# A minibinder for a spider HTH CENPB-type domain

The binder covers a largely helical surface on an HTH CENPB-type domain-containing protein from Entelegynae. Tryptophan, cysteine, valine and proline supply nonpolar patches there, bordered by glutamates, glutamines and a histidine.

The target sequence, possibly one domain of the protein, is: MSLTPEEQEIRCVQHWFRNWTQPQRAEFLNLLTEKYSPDTLDLGRNFESLRISSNCPSVFDCQLKQFSLWFDEWSFKGKENLNLKLLEVDRPFVELLYSKINLQNQK

The starting binder, 80 residues long, is: SPRPTFMESLMTAAGWYTEVIDEAKAEGLATPDDIAQWYAAKVDVLEMLIDLAEGDPELKEKLEDALEETEEALEEARAQ

Predicted structure:
Amino acid sequence: MSLTPEEQEIRCVQHWFRNWTQPQRAEFLNLLTEKYSPDTLDLGRNFESLRISSNCPSVFDCQLKQFSLWFDEWSFKGKENLNLKLLEVDRPFVELLYSKINLQNQK
Amino acid sequence: SPRPTFMESLMTAAGWYTEVIDEAKAEGLATPDDIAQWYAAKVDVLEMLIDLAEGDPELKEKLEDALEETEEALEEARAQ
């Protein structure tokens, strides 16, 4: 009942992820990988460089837009919890995500 | 600052879906399948909002009316 807003948002993203196709999950992986990049952790580039306007051309794009708005406000624990929730659905996805994040952190 | 609640975020998403549907219908370029995908997404959000509104019977009733209307529109789009 009394889930925090962050917990509700994470469960909502898990719900969408469960229903996404493999190509959609691949696009989501690209977005997540970018959000964990050192440049993106400063938050300065997401909306300006992508030109993601108020129009959402597909349902999936709207869901990604909402996810992005939520994710940028989540605590570190919330971001970890998302990864645990995604792991419940698609373990290979999460393993690939961590592999990509580790490659980004190489100098 | 004021972080939107989950309910407020979902109300915003429902608004986006409604705007896309209205524009698609006005332009006449969307296929029935495109329109059905948007209505299905709106149904999903409305169902979540109804669950959140359990403590507010007047809001819940309005959301259930919107859900029924949206489900009818979805069935019509899929029948084309």
């Amino acid at each position: 009942m009394s889930l925090t807003p962050e917990e509700q948002e994470i469960r909502c993203v898990q719900h969408w992820f469960r229903n996404w196709t493999q190509p959609q999950r691949a696009e989501f992986l690209n977005l997540l990988t970018e959000k964990y990049s050192p440049d993106t952790l400063d938050l300065g580039r997401n909306f300006e460089s992508l030109r993601i306007s108020s129009n959402c051309p597909s349902v999936f794009d709207c869901q990604l837009k909402q996810f992005s708005l939520w994710f940028d406000e989540w605590s570190f624990k919330g971001k970890e919890n998302l990864n645990l929730k995604l792991l419940e659905v698609d373990r290979p996805f999460v393993e690939l995500l961590y592999s990509k994040i580790n490659l980004q952190n190489q100098k | 600052s004021p972080r939107p609640t989950f309910m407020e975020s979902l109300m915003t998403a429902a608004g986006w879906y409604t705007e896309v549907i209205d524009e698609a219908k006005a332009e006449g370029l969307a296929t029935p399948d495109d329109i059905a995908q948007w209505y299905a997404a709106k149904v999903d959000v409305l169902e979540m909002l109804i669950d959140l509104a359990e403590g507010d019977p007047e809001l819940k009733e309005k959301l259930e009316d919107a859900l029924e209307e949206t489900e009818e529109a979805l069935e019509e789009a899929r029948a084309q």

Every structure and effect here is a prediction, with no binding measurements behind it. Each mutant is compared with the parent sequence, meaning the best design up to that point.

## 1. Phenylalanine 6 to valine

Binder Phe6, in the first helix, lies against target Gln8, Glu9, Cys12 and Trp70. The swap is expected to reduce affinity sharply and is not kept. No reliable binding pose emerges, perhaps because a short, branched side chain cannot span the patch that the ring covers.

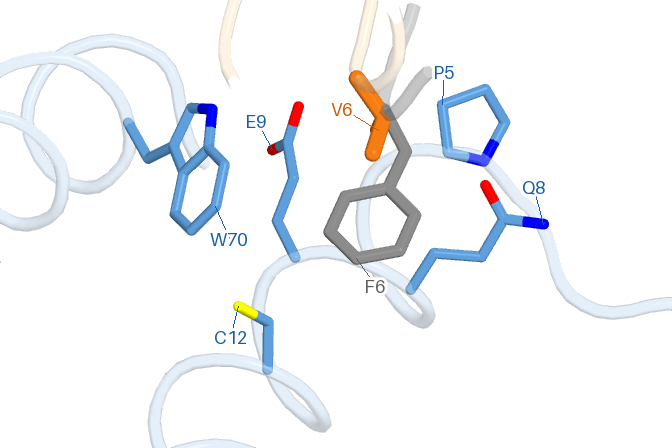
Phenylalanine 6 to valine near target Gln8, Glu9, Cys12 and Trp70, with the old side chain gray, the new one orange and target residues blue. In every panel, a dashed line is a polar contact in that particular model; the text goes by what most predictions agree on, which may be fewer bonds.

## 2. Arginine 3 to tryptophan

In the binder's opening loop, Arg3 forms a salt bridge with target Glu9 and touches Glu73. A large drop in affinity is predicted, so arginine stays. The mutant cannot be placed with confidence; a bulky, rigid ring may fit this acidic edge poorly.

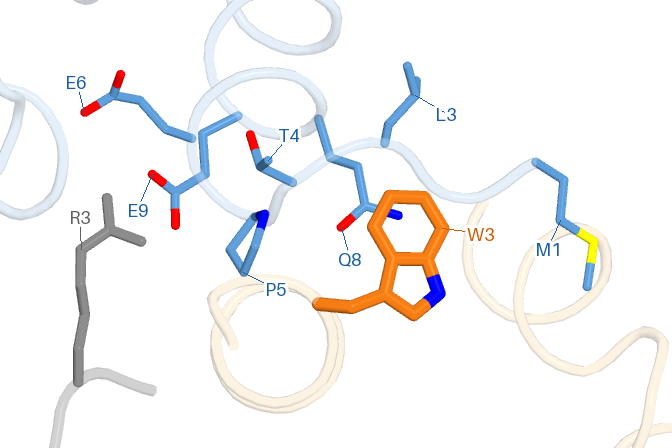
Arginine 3 to tryptophan, overlaid on the parent's pose, near target Pro5, Glu6 and Glu9.

## 3. Glutamate 23 to proline, aspartate 44 to asparagine

Binder Glu23, in the first helix, has no lasting target contact, while Asp44, in the second, rests on target His15 and hydrogen bonds to it. The pair is expected to reduce affinity greatly and is dropped. The pose becomes uncertain. Proline disrupts helices and is the likelier culprit, but the swaps are not separated.

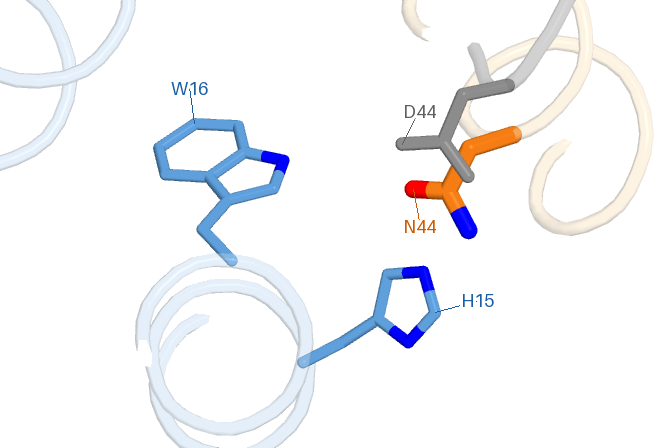
Aspartate 44 to asparagine beside target His15 and Trp16.

## 4. Phenylalanine 6 to methionine

This swap replaces the binder ring that meets target Gln8, Glu9, Cys12 and Trp70. Predicted affinity falls steeply, and Phe6 remains. Again there is no dependable pose. Methionine is long and hydrophobic, so the patch probably needs a flat aromatic shape as well.

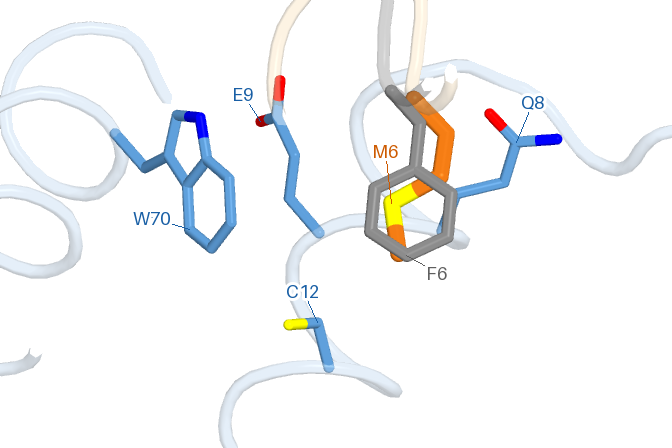
Phenylalanine 6 to methionine among target Gln8, Glu9, Cys12 and Trp70.

## 5. Alanine 14 to leucine, proline 32 to alanine

Neither Ala14 in the binder's first helix nor Pro32 in its second touches the target steadily. Together the swaps are expected to enhance affinity, and this mutant becomes the parent sequence. The new residues also stay off the target, and binder Arg3 loses contact with target Glu73, so the contacts do not explain the gain. Either swap might stabilize the binder's fold.

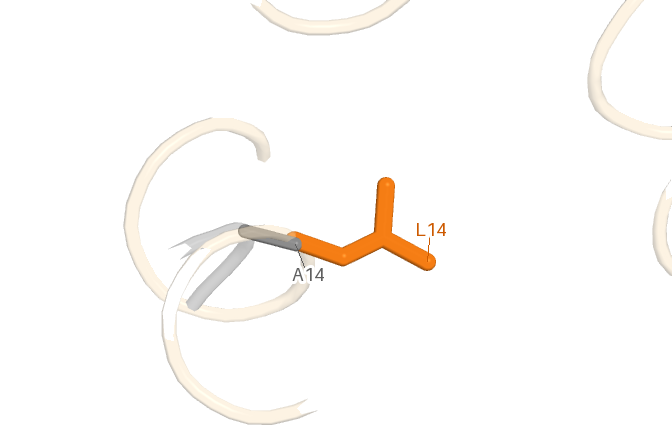
Alanine 14 to leucine, with no target residue near enough to show.

## 6. Tryptophan 38 to isoleucine

In the parent sequence, second-helix Trp38 covers target Pro57, Ser58, Val59 and Cys62. The swap is expected to enhance affinity and is carried forward. Ile38 touches only Val59, but binder Trp16 now reaches target Gln66, binder Tyr17 meets Val59, and binder Val20 meets Pro57. Removing bulk may let the first helix settle closer.

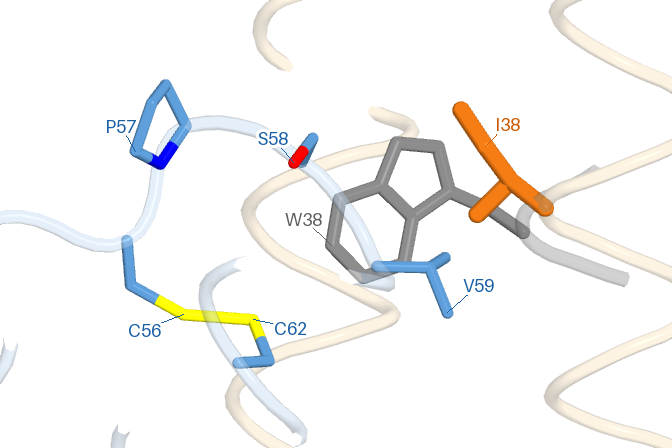
Tryptophan 38 to isoleucine beside target Pro57, Ser58, Val59 and Cys62.

## 7. Alanine 13 to leucine

Ala13 sits in the binder's first helix without a steady target contact. Predicted affinity rises, and leucine joins the parent sequence. Leu13 nestles against the target's Trp16 and Cys62, and binder Tyr17 gains a hydrogen bond to target Gln63. The longer side chain probably fills a nonpolar gap.

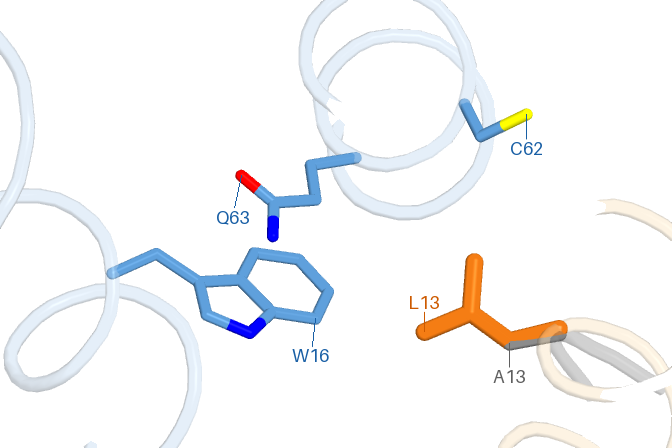
Alanine 13 to leucine near target Trp16, Cys62 and Gln63.

## 8. Tyrosine 17 to isoleucine

Binder Tyr17, in the first helix, leans on target Val59 and Cys62 and hydrogen bonds to Gln63. Affinity is expected to stay about level, and tyrosine is retained. Ile17 only grazes Val59 and Cys62 and lacks the hydrogen bond, suggesting that the bond adds little.

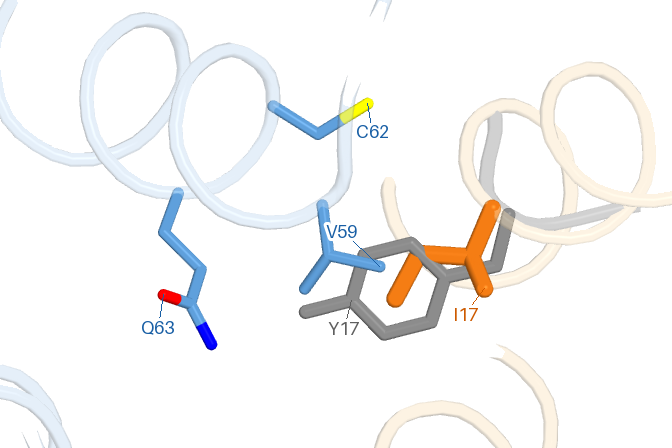
Tyrosine 17 to isoleucine facing target Val59, Cys62 and Gln63.

## 9. Serine 9 to tyrosine, isoleucine 38 to tryptophan

Ser9, in the binder's first helix, touches and hydrogen bonds to target Trp70, while binder Ile38 contacts target Val59. This mutant is expected to reduce affinity severely and is discarded.

Tyr9 meets target Gln66 and Trp70 without the hydrogen bond, and Trp38 meets Ser58 and Val59. Binder Phe6 loses target Glu9, and binder Leu13 loses target Trp16 and Cys62. The added bulk may prop the first helix away, though Tyr9's share is unclear because Trp38 is already disfavored.

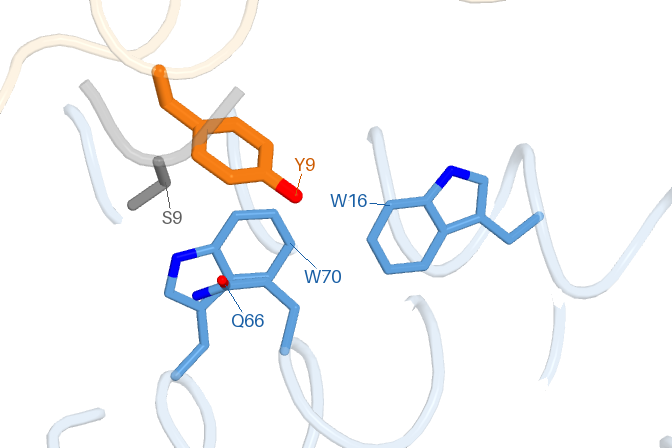
Serine 9 to tyrosine near target Trp16, Gln66 and Trp70.

## 10. Valine 20 to leucine

From the binder's first helix, Val20 touches the target loop at Pro57 and Ser58. Little change in affinity is expected, so valine stays. Leu20 keeps those neighbors and adds target Val59 and Cys62, but the extra reach seems to buy nothing.

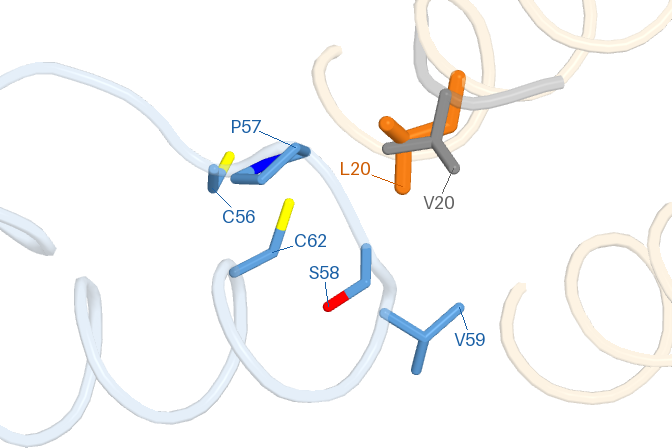
Valine 20 to leucine beside target Pro57, Ser58, Val59 and Cys62.

## 11. Serine 9 to glycine, tryptophan 16 to phenylalanine

Binder Ser9 hydrogen bonds to target Trp70, and the binder's own Trp16, also in the first helix, spans target Cys56, Cys62, Lys65 and Gln66. The swaps are expected to reduce affinity and are left behind.

Gly9 merely brushes target Gln66 and Trp70, Phe16 keeps only Cys62 and Lys65, and binder Val20 loses target Ser58. The missing hydrogen bond, glycine's flexibility or the smaller ring could each be responsible.

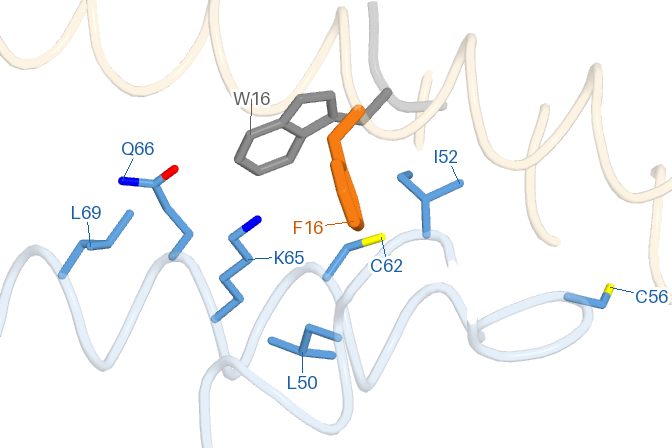
Tryptophan 16 to phenylalanine near target Cys56, Cys62, Lys65 and Gln66.

## 12. Methionine 11 to phenylalanine

Met11, in the binder's first helix, makes no persistent target contact. Predicted affinity is essentially unchanged, and the parent sequence stands. Phe11 also stays clear of the target, which probably explains the indifference.

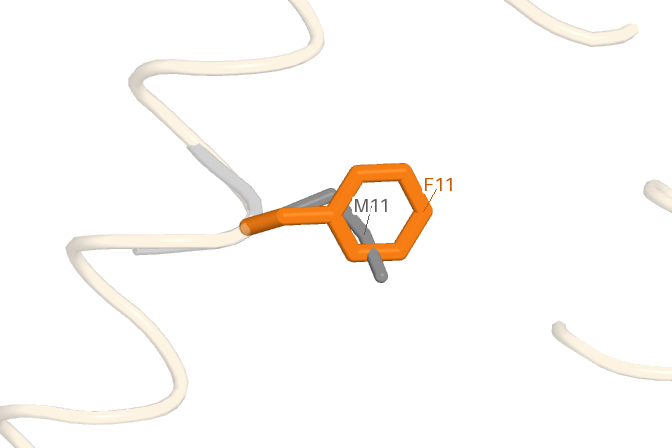
Methionine 11 to phenylalanine, with no target residue in drawing range.

## 13. Arginine 3 to glutamine

Binder Arg3 pairs with target Glu9 and, in the current parent sequence, again touches Glu73. The swap is expected to leave affinity much the same and is not adopted. Gln3 keeps the Glu73 contact without the salt bridge. Tryptophan's poor showing here therefore probably reflects bulk or hydrophobicity more than lost charge.

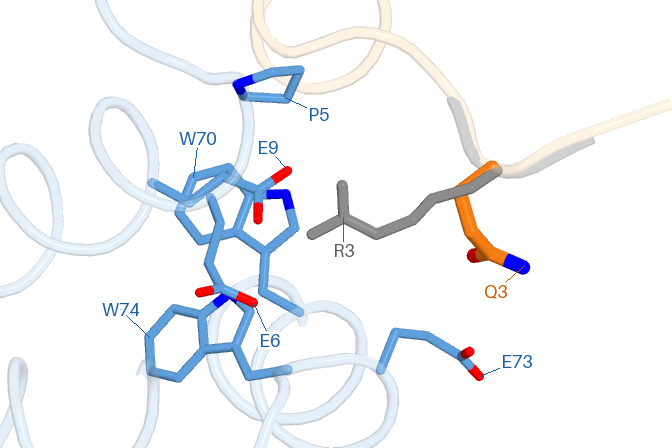
Arginine 3 to glutamine near target Glu9, Trp70 and Glu73.

## 14. Aspartate 44 to serine

Binder Asp44 contacts target His15 and hydrogen bonds to it. No appreciable shift in affinity is predicted, and aspartate remains. Ser44 scarcely reaches His15, so the bond looks dispensable, adding to the suspicion on proline in mutant 3.

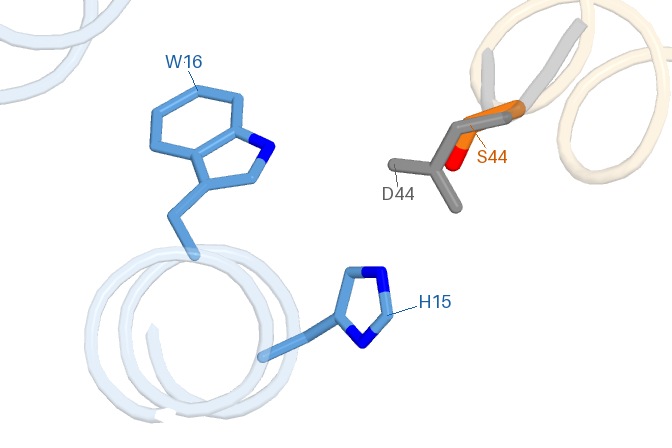
Aspartate 44 to serine beside target His15 and Trp16.

## 15. Phenylalanine 6 to tyrosine, leucine 10 to isoleucine

Binder Phe6 sits against target Gln8, Glu9, Cys12 and Trp70, while Leu10, a helical turn along, skims Cys12. Expected affinity holds about steady, and neither swap is kept. Tyr6 preserves the ring's contacts, and Ile10 touches target Trp70. This fits a need for an aromatic ring at position 6, although the swaps could offset each other.

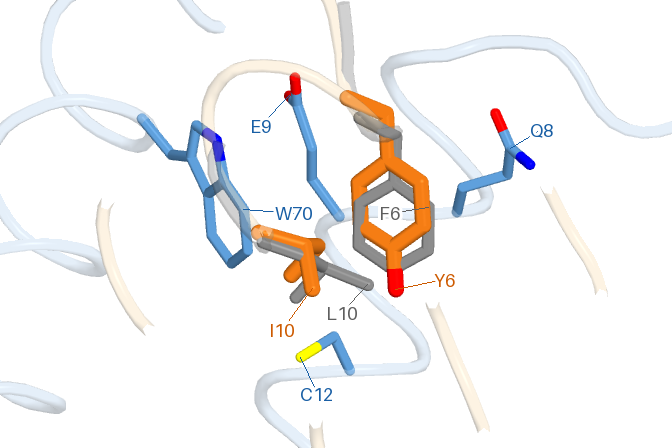
Phenylalanine 6 to tyrosine and leucine 10 to isoleucine near target Gln8, Glu9, Cys12 and Trp70.

## 16. Tyrosine 17 to tryptophan

Binder Tyr17 contacts target Val59 and Cys62, with a hydrogen bond to Gln63. The swap is expected to reduce affinity, so tyrosine stays.

Trp17 keeps Val59 and Cys62 but loses the bond. Binder Leu13 gains target Gln66, while binder Trp16 loses target Cys56 and Gln66 and binder Val20 loses target Ser58. Since isoleucine does without the bond, the likelier cause is the larger ring displacing its neighbors.

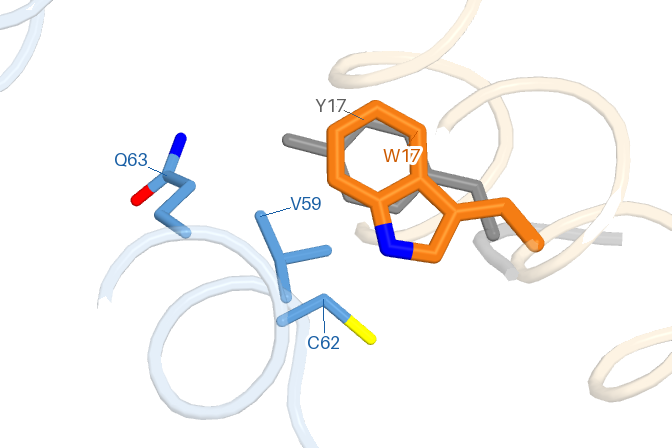
Tyrosine 17 to tryptophan facing target Val59, Cys62 and Gln63.

## The resulting design

Mutant 7 is the best overall, carrying Leu13, Leu14, Ala32 and Ile38. Its modelled interface is confident, and its expected affinity is far above that of the start.

Its sequence is: SPRPTFMESLMTLLGWYTEVIDEAKAEGLATADDIAQIYAAKVDVLEMLIDLAEGDPELKEKLEDALEETEEALEEARAQ

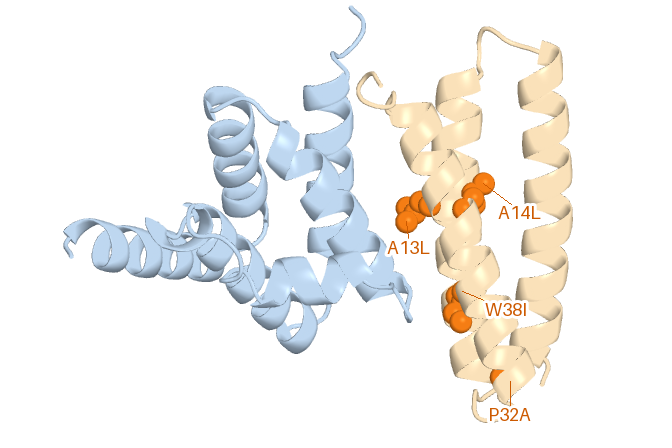
The final complex, with the target pale blue, the binder pale orange and side chains that differ from the start as orange spheres.

## What this target wants

The predictions favor a closely seated first helix, with an aromatic ring at binder position 6 against target Cys12 and Trp70, and leucine at 13 against target Trp16 and Cys62. Binder Ser9 and Trp16 are worth keeping, though neither is tested alone. On the second helix, isoleucine is preferred to tryptophan at 38, beside target Val59. Binder Ala41 and Met48 touch target Val59 and Cys12 but are untested. Away from the interface, Leu14 and Ala32 are favored as a pair.

The polar links from binder positions 3, 17 and 44 each appear dispensable, and position 20 accepts valine or leucine. The predictions argue against valine or methionine at 6, tryptophan at 3, 17 or 38 and, less certainly, tyrosine at 9 or proline within the first helix.